Side-chain swaps in a nanobody against a cupin domain protein

The target is a cupin type-2 domain-containing protein from the Terrabacteria group: MILNSEAIKPFDFDGLSIRDFTATLNTSSSLAHIRVLPHTSHRRAWSKESDKYYYVISGQLQFVLDAVEYTLKAGDVCIVSQGHKFSYANTTETPVDLLLIHTPKFNIDAEIFDE

The binder is a nanobody, numbered sequentially along its chain, and starts as: QVQLVESGGGLVQPGGSLRLSCAASGSISDDAINGWYRQAPGKQRELVAHIFVNYYTKYADSVKGRFTISRDNAKNTVYLQMNSLKPEDTAVYYCNEIDSSDYYRILRGDVAGSSWGQGTQVTVSS

Predicted structure:
């Protein structure tokens, strides 16, 4: 199966632009593209069910994993294991593009967001 | 402002089924989060289900596996299919539409400032 990115309409969620390639498919894992605009952040969260793999396609992202801050650049990967708390922010003036994989498949009902 | 009108409520026996409809007066945005809520007499209004972009769904634990939320953008209508109904499901059911920036606040139970219709009564009794 081939999925053309232009055929998958992105949606906005709290300032993040998300293209979920697997949303309508019965796959064991999820794959999505996220564009993080300048000065946009993801609040602290964790998954009850899935490991998350964040691959930085382009740009620079401040990523907090288990209360430790990291600066990720293009080619870097952050693995957020199930139950581990994370957040991130684009503190730069250019967009950041991320590839995000969930295994098992993304389930919004399993996503927990901090206060 | 989009107005939302609930319908499809009624009296049903335990174990029965109902399908609620939430008709919008205008187009439902692809980015909108639509939800069903309920309020039993003397209780706070609680979340039943959310649907986001026609494929992300979230359910209250008390209804998980029994209720299904869906959205038909061509008809500007959100549905709640309720199966295996129990007396504790008796309530007035409301629908609304929220922006994704409000999602975290609403997950915490803060539904203040939302615009609510009259709702539709669901009564489950033997």
């Amino acid at each position: 199966m081939i999925l053309n990115s232009e055929a998958i309409k992105p949606f906005d969620f709290d300032g993040l632009s998300i293209r979920d390639f697997t949303a309508t498919l019965n796959t064991s894992s999820s794959l999505a593209h996220i564009r993080v605009l300048p000065h946009t952040s993801h609040r602290r969260a964790w998954s009850k069910e899935s490991d998350k793999y964040y691959y930085v396609i382009s740009g620079q992202l401040q990523f907090v994993l288990d209360a430790v801050e990291y600066t990720l650049k293009a080619g870097d990967v952050c693995i957020v294991s199930q139950g581990h708390k994370f957040s991130y922010a684009n503190t730069t003036e250019t967009p950041v593009d991320l590839l995000l994989i969930h295994t098992p498949k993304f389930n919004i009902d399993a996503e927990i967001f901090d206060e | 402002q989009v107005q939302l009108v609930e319908s499809g409520g009624g009296l049903v026996q335990p174990g029965g089924s109902l399908r609620l409809s939430c008709a919008a007066s205008g187009s439902i945005s692809d980015d909108a989060i639509n939800g069903w809520y309920r309020q039993a007499p003397g209780k706070q209004r609680e979340l039943v289900a959310h649907i986001f972009v026609n494929y992300y769904t979230k359910y209250a634990d008390s209804v998980k596996g029994r209720f299904t939320i869906s959205r038909d953008n061509a008809k500007n209508t959100v549905y709640l299919q309720m199966n295996s109904l129990k007396p504790e499901d008796t309530a007035v059911y409301y629908c609304n539409e929220i922006d994704s920036s409000d999602y975290y606040r609403i997950l915490r139970g803060d539904v203040a400032g939302s615009s609510w219709g009259q709702g539709t009564q669901v009564t489950v009794s033997s």

The site spans the target's strand residues Phe11, Asp12, Phe13, Asp20, Glu111 and Phe113, helical Ile108 and Asp109, and loop residues including Lys9, Asp14 and Arg43. It mixes greasy and charged side chains, which the binder meets mainly with its CDR2 and CDR3 loops. All structures and binding effects here are computed, and none is measured. Each mutant is compared with the parent sequence, the best design up to that point.

What happens when the binder's threonine 57 goes to asparagine, lysine 58 to histidine and tyrosine 103 to isoleucine?

Prediction: This mutant is predicted to bind much more weakly, with no reliable pose. In the parent, Lys58 in CDR2 forms a salt bridge with target Asp109, Tyr103 in CDR3 lies against target Phe13, and Thr57 is peripheral. Losing both a positive charge and an aromatic ring may explain the drop.

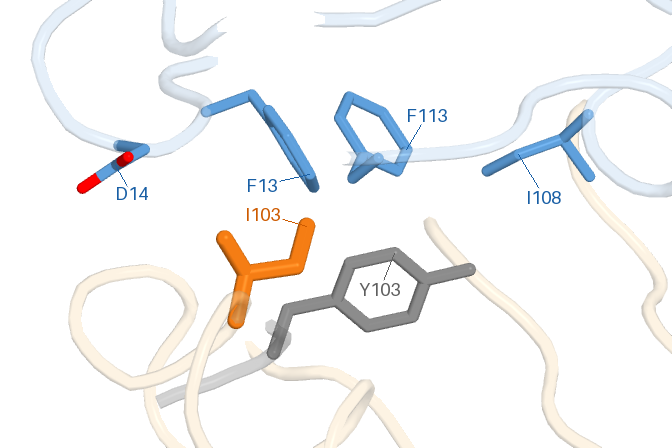
Tyrosine 103 to isoleucine, laid onto the parent's pose near target Phe13, Asp14, Ile108 and Phe113, with the old side chain gray, the new one orange and target residues blue. Throughout, dashed lines are the polar contacts of just the one model drawn; some don't hold up in repeat predictions, and the text doesn't count them.

What about lysine 58 to arginine, tyrosine 104 to threonine and arginine 108 to phenylalanine?

Prediction: Predicted binding is stronger, and this mutant becomes the parent sequence. Arg58 trades the salt bridge for hydrogen bonds to the backbone of target Ile108 and Glu111. In CDR3, the smaller Thr104 gives up contact with target Phe13 but hydrogen-bonds to target Asp14, as does the backbone of binder Tyr103. Phe108 extends its position's reach from target Glu115 to Phe113 and Asp114. Any of these could contribute.

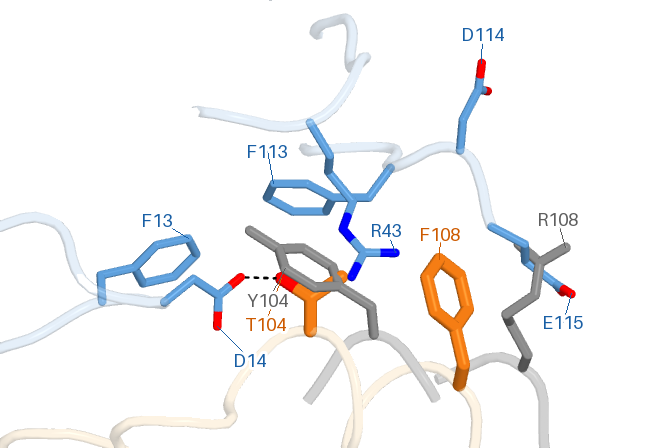
Tyrosine 104 to threonine and arginine 108 to phenylalanine, with target Asp14, Arg43, Phe113 and Glu115.

How does the binder fare with alanine 32 to leucine, phenylalanine 52 to valine and asparagine 54 to proline?

Prediction: It is a far poorer predicted binder. Phe52 rests on target Phe11 and Phe13, whereas Val52 here finds no lasting partner, and position 32 stays out of contact. Pro54 gains target Thr24, but binder Arg58 loses its hydrogen bonds to the target backbone. Proline may distort CDR2, though its effect is not isolated.

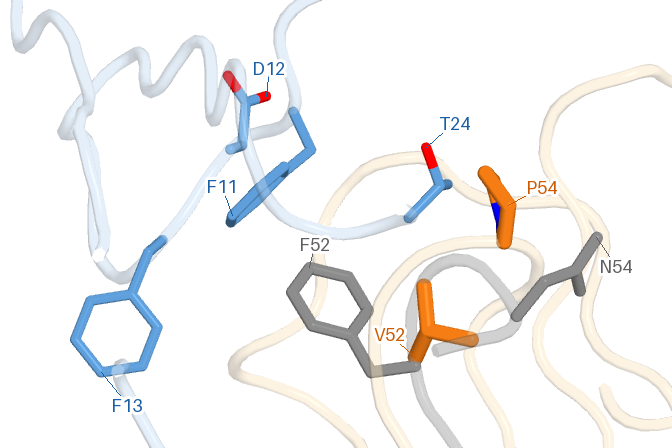
Phenylalanine 52 to valine and asparagine 54 to proline, with target Phe11, Phe13 and Thr24.

What follows from tyrosine 55 to glycine, aspartate 99 to proline and aspartate 102 to phenylalanine?

Prediction: Predicted binding is much weaker, and no dependable pose emerges. Glycine removes the CDR2 ring that covers target Ala23 and Thr24. Binder Asp99 and Asp102 have little or no target contact, but proline could reshape CDR3.

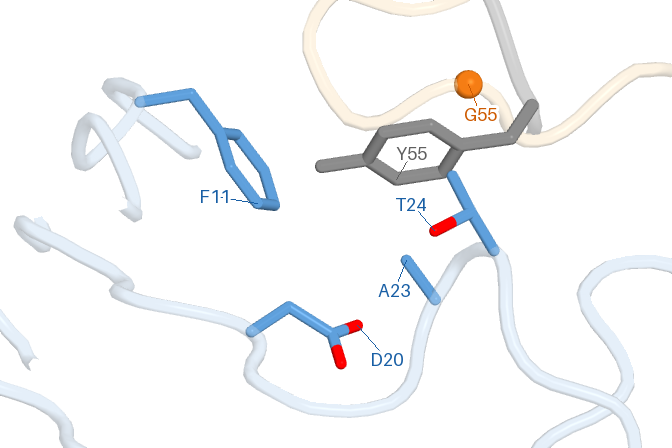
Tyrosine 55 to glycine, with target Phe11, Asp20, Ala23 and Thr24.

What do aspartate 30 to leucine, aspartate 31 to serine and aspartate 102 to asparagine do?

Prediction: The mutant is predicted to bind far more weakly. In CDR1, Leu30 replaces a salt bridge to target Lys9 with packing on Lys9 and Phe11, while Ser31 gains a hydrogen bond to the target's Asp12 backbone. However, Asn102 drifts off target Asp14, and binder Tyr103 and Thr104 lose their hydrogen bonds to it, which may outweigh the gains.

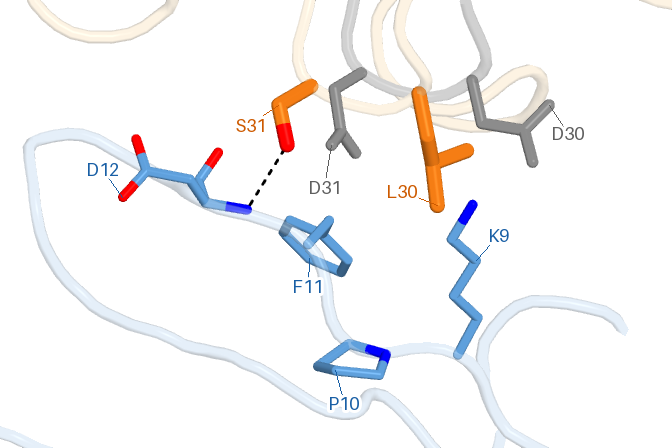
Aspartate 30 to leucine and aspartate 31 to serine, with target Lys9, Phe11 and Asp12.

How do valine 53 to isoleucine, threonine 104 to aspartate and phenylalanine 108 to asparagine compare?

Prediction: Together they give a much poorer predicted binder. Ile53 keeps valine's contact with target Phe11. Asp104 forms a salt bridge with target Arg43, but puts a negative charge beside target Asp14, where threonine offers hydrogen bonds. Asn108 only grazes target Phe113. Repulsion and lost packing are plausible causes.

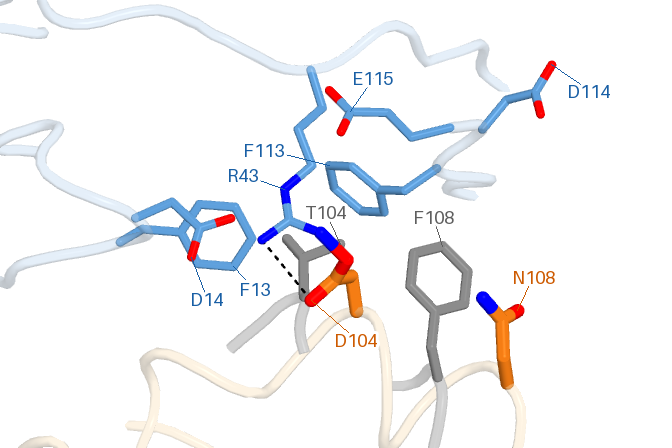
Threonine 104 to aspartate and phenylalanine 108 to asparagine, with target Asp14, Arg43 and Phe113.

What is the effect of alanine 32 to leucine, isoleucine 98 to alanine and aspartate 102 to phenylalanine?

Prediction: This mutant is predicted to bind more tightly and is the new parent sequence. Positions 32 and 98 have no stable target contact before or after, and 102 still only brushes target Asp14, so the effect may be indirect. Binder Asp31 and Ser100 gain hydrogen bonds to the target's Asp12 backbone, although binder Asp30 loses its salt bridge and Asp99 nears the like-charged Asp12. Leu32 and Phe102 also appear in earlier, poorer mutants, so their companions seem to matter.

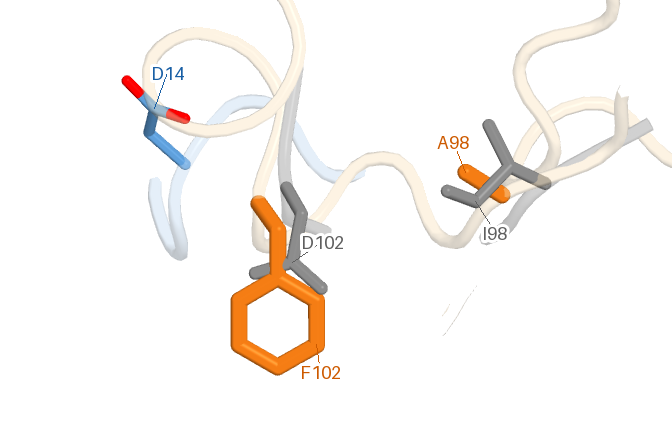
Aspartate 102 to phenylalanine and isoleucine 98 to alanine, with target Asp14.

What happens with tyrosine 59 to phenylalanine, serine 101 to asparagine and phenylalanine 102 to leucine?

Prediction: Predicted binding is weaker. Before and after, position 59 only skims target Asp109, and 101 and 102 skim the region around target Asp14. Binder Asp31 even gains packing on target Phe11, so the contacts do not explain the decline.

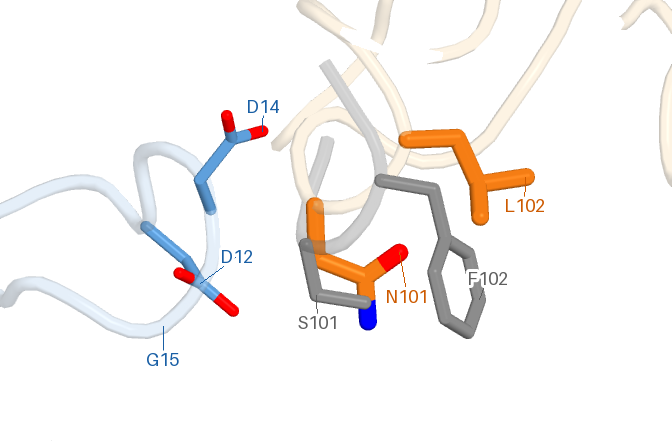
Serine 101 to asparagine and phenylalanine 102 to leucine, with target Asp12, Asp14 and Gly15.

What about arginine 58 to lysine, threonine 104 to serine and phenylalanine 108 to arginine?

Prediction: The result is a far poorer predicted binder. Lys58 restores the salt bridge to target Asp109 at the expense of arginine's hydrogen bonds to the target backbone. Ser104 still bonds to target Asp14 but, lacking threonine's methyl group, no longer packs against target Arg43 and Phe113. Arg108 brings positive charge near that same Arg43, probably an added cost.

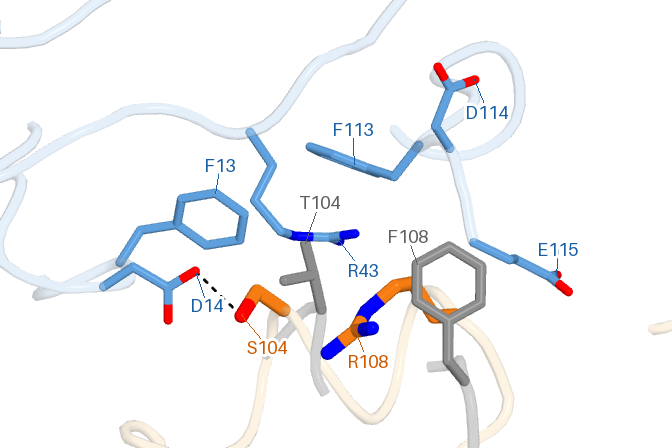
Phenylalanine 108 to arginine and threonine 104 to serine, with target Asp14, Arg43 and Phe113.

How does the binder respond to tyrosine 56 to glutamate, serine 100 to arginine and phenylalanine 102 to methionine?

Prediction: It is predicted to bind much more weakly and has no trustworthy pose. Tyr56 in CDR2 nestles against target Phe11, Phe106 and Ile108 and hydrogen-bonds to target Asp20, a greasy, acidic setting unlikely to suit glutamate. Arginine may crowd the spot where Ser100 bonds to the backbone of target Asp12 and Asp14. Position 102 is marginal to the parent's interface.

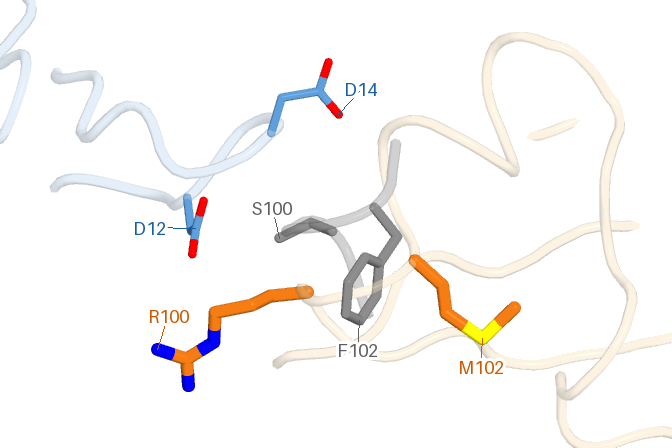
Serine 100 to arginine and phenylalanine 102 to methionine, laid onto the parent's pose near target Asp12 and Asp14.

What comes of serine 100 to alanine, tyrosine 103 to aspartate and leucine 107 to methionine?

Prediction: Predicted binding is far weaker. Ala100 loses serine's hydrogen bonds, and Asp103 abandons tyrosine's contacts with target Phe13, Asp14 and Ile108. Position 107 shifts from target Phe113 to Phe13, suggesting that CDR3 rearranges without its hydroxyl and ring anchors.

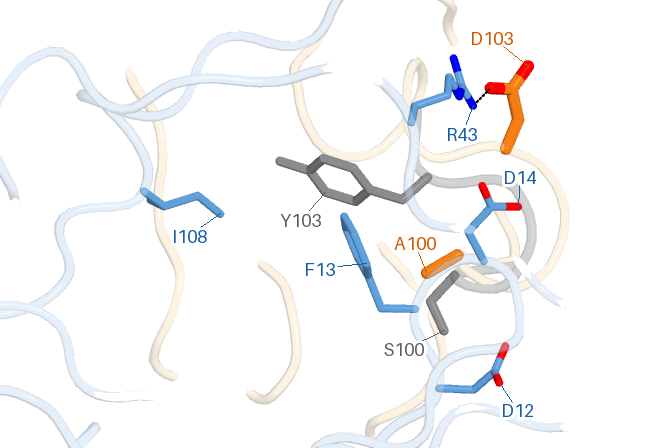
Tyrosine 103 to aspartate and serine 100 to alanine, with target Asp12, Phe13, Asp14 and Ile108.

What do aspartate 31 to alanine, tyrosine 59 to arginine and arginine 105 to glutamine do?

Prediction: Predicted binding is essentially unchanged, and the parent sequence stays. Ala31 drops the hydrogen bond to the target's Asp12 backbone, while binder Tyr55 gains contact with target Phe11. Positions 59 and 105 remain at the fringe, by target Asp109 and Arg43 respectively. The lost bond seems dispensable or offset.

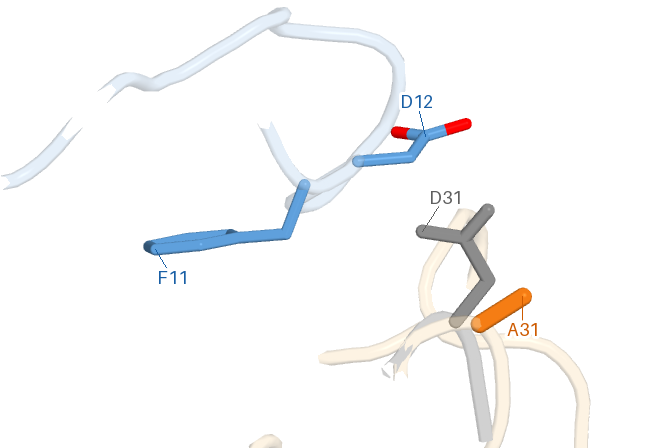
Aspartate 31 to alanine, with target Phe11 and Asp12.

What is the effect of phenylalanine 52 to valine, valine 111 to phenylalanine and serine 114 to alanine?

Prediction: This is a better predicted binder, and it takes over as the parent sequence. Val52 leaves target Phe11 but keeps Phe13 and reaches Ile108. Binder Tyr103 adds target Phe113, and binder Asp99 is no longer close to target Asp12. Positions 111 and 114 in CDR3 remain out of contact. Valine may let the surfaces settle together, but its earlier appearance beside Pro54 suggests this depends on the surrounding sequence.

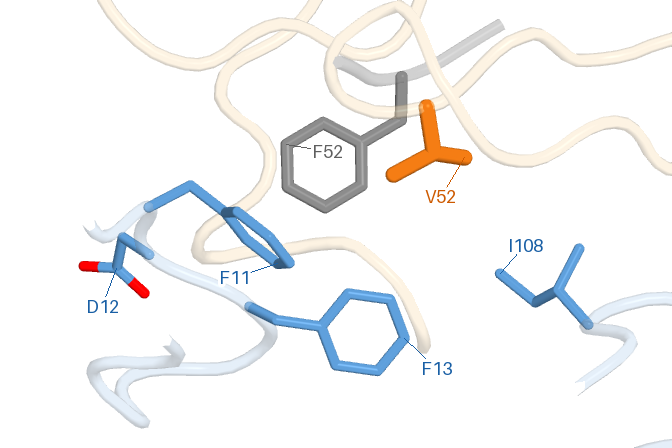
Phenylalanine 52 to valine, with target Phe11, Phe13 and Ile108.

How do aspartate 30 to lysine, tyrosine 55 to histidine and tyrosine 56 to lysine compare?

Prediction: The mutant is predicted to bind far more weakly, and its pose is uncertain. Both parent tyrosines lean on target Phe11, and more polar replacements probably cover that ring poorly. Lys30 also puts a positive charge at a position bordering target Lys9.

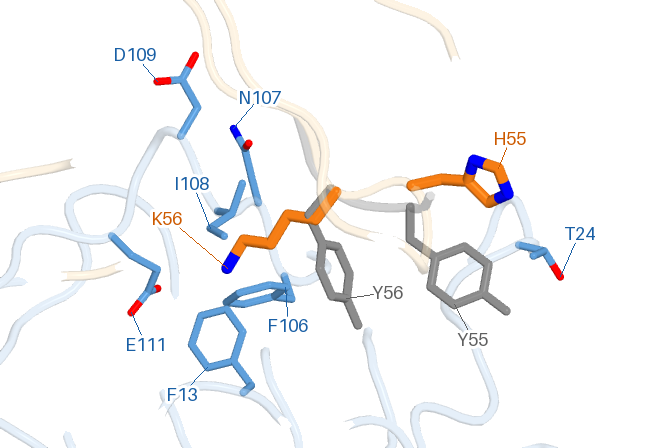
Tyrosine 56 to lysine and tyrosine 55 to histidine, laid onto the parent's pose near target Phe13, Thr24, Phe106 and Ile108.

What follows from valine 53 to threonine, tyrosine 56 to phenylalanine and phenylalanine 108 to tyrosine?

Prediction: Predicted binding is much weaker. Thr53 still meets target Phe11. Phe56 retains the packing but lacks the hydroxyl that bonds to target Asp20. Tyr108 gains a hydrogen bond to the target's Phe113 backbone while losing Arg43 and Asp114, and binder Val52 loses its packing. The placement of hydroxyl groups appears to matter.

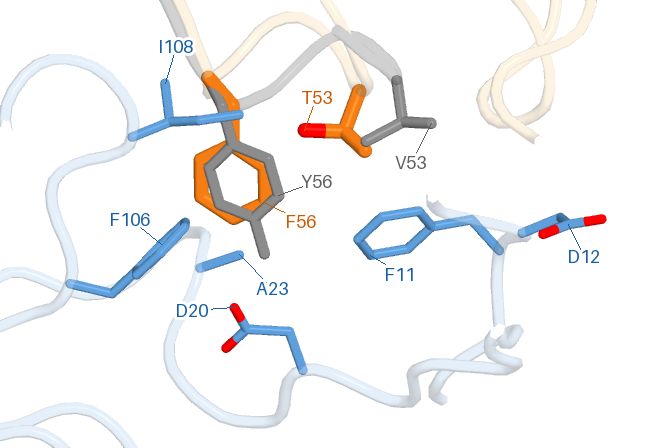
Tyrosine 56 to phenylalanine and valine 53 to threonine, with target Phe11, Asp20, Phe106 and Ile108.

What happens with arginine 58 to leucine, tyrosine 103 to arginine and threonine 104 to arginine?

Prediction: This is a much poorer predicted binder, with no convincing pose. Leucine cannot make Arg58's side-chain hydrogen bonds. Arg103 replaces a ring lying among target Phe13, Ile108 and Phe113, and Arg104 likely brings excess bulk and like charge toward target Arg43.

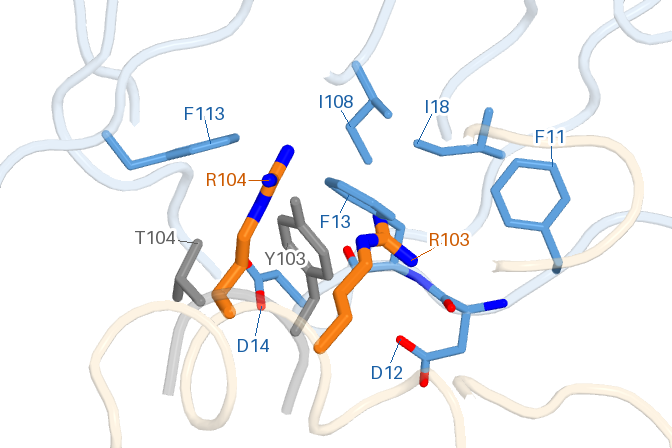
Threonine 104 to arginine and tyrosine 103 to arginine, laid onto the parent's pose near target Phe13, Asp14, Ile108 and Phe113.

How does the binder fare with aspartate 31 to tryptophan, valine 52 to phenylalanine and tyrosine 56 to isoleucine?

Prediction: It is predicted to bind much more weakly. Trp31 loses aspartate's contacts with target Phe11 and Asp12, and Phe52 returns to target Phe11 at the expense of Ile108. Ile56 holds target Phe11 and Ile108 but misses Phe106 and Asp20, suggesting that greasiness alone is insufficient there.

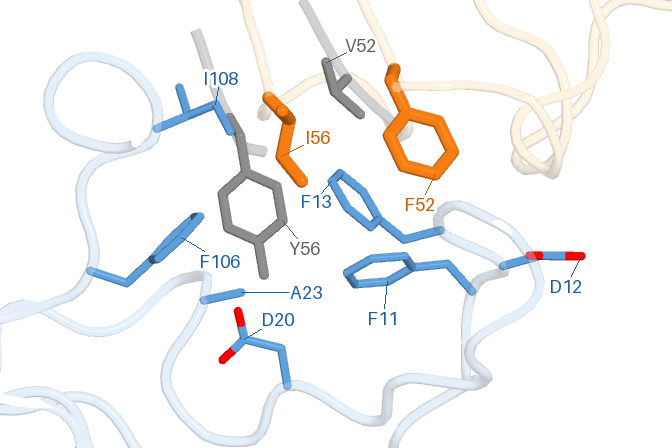
Tyrosine 56 to isoleucine and valine 52 to phenylalanine, with target Phe11, Phe13, Asp20, Phe106 and Ile108.

The best design carries Leu32, Val52, Arg58, Ala98, Phe102, Thr104, Phe108, Phe111 and Ala114. It is predicted to bind far more tightly than the start, with a confidently modelled interface: QVQLVESGGGLVQPGGSLRLSCAASGSISDDLINGWYRQAPGKQRELVAHIVVNYYTRYADSVKGRFTISRDNAKNTVYLQMNSLKPEDTAVYYCNEADSSFYTRILFGDFAGASWGQGTQVTVSS

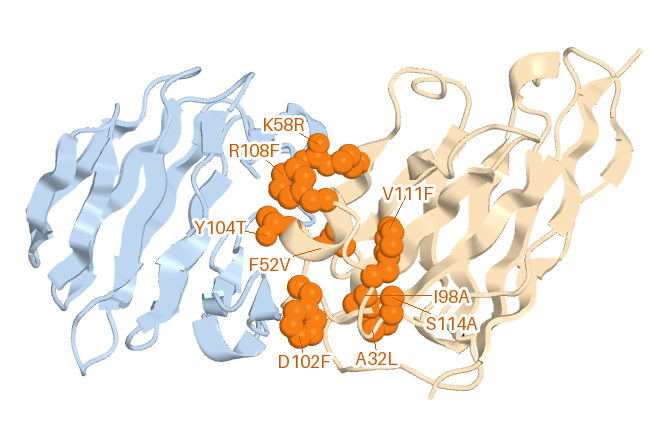
The final complex, with the target pale blue, the binder pale orange and side chains that differ from the start as orange spheres.

Because the swaps come in groups, preferences at single positions are inferences. The predictions favor covering the target's Phe11, Phe13, Phe106, Ile108 and Phe113 with tyrosines at binder positions 55, 56 and 103, valines at 52 and 53, leucine at 107 and phenylalanine at 108. They also favor well-placed hydrogen bonds: Tyr56 to target Asp20, Arg58 to the backbone of target Ile108 and Glu111, compact Ser100 to the backbone of target Asp12 and Asp14, and Thr104 to target Asp14 and Arg43. The binder's framework Lys64 adds a salt bridge to target Asp109. The predictions argue against stripping the rings from 55, 56 or 103, charging 56, 100, 103 or 104, placing a positive 108 beside target Arg43, and giving up these packed, hydrogen-bonded contacts for a salt bridge.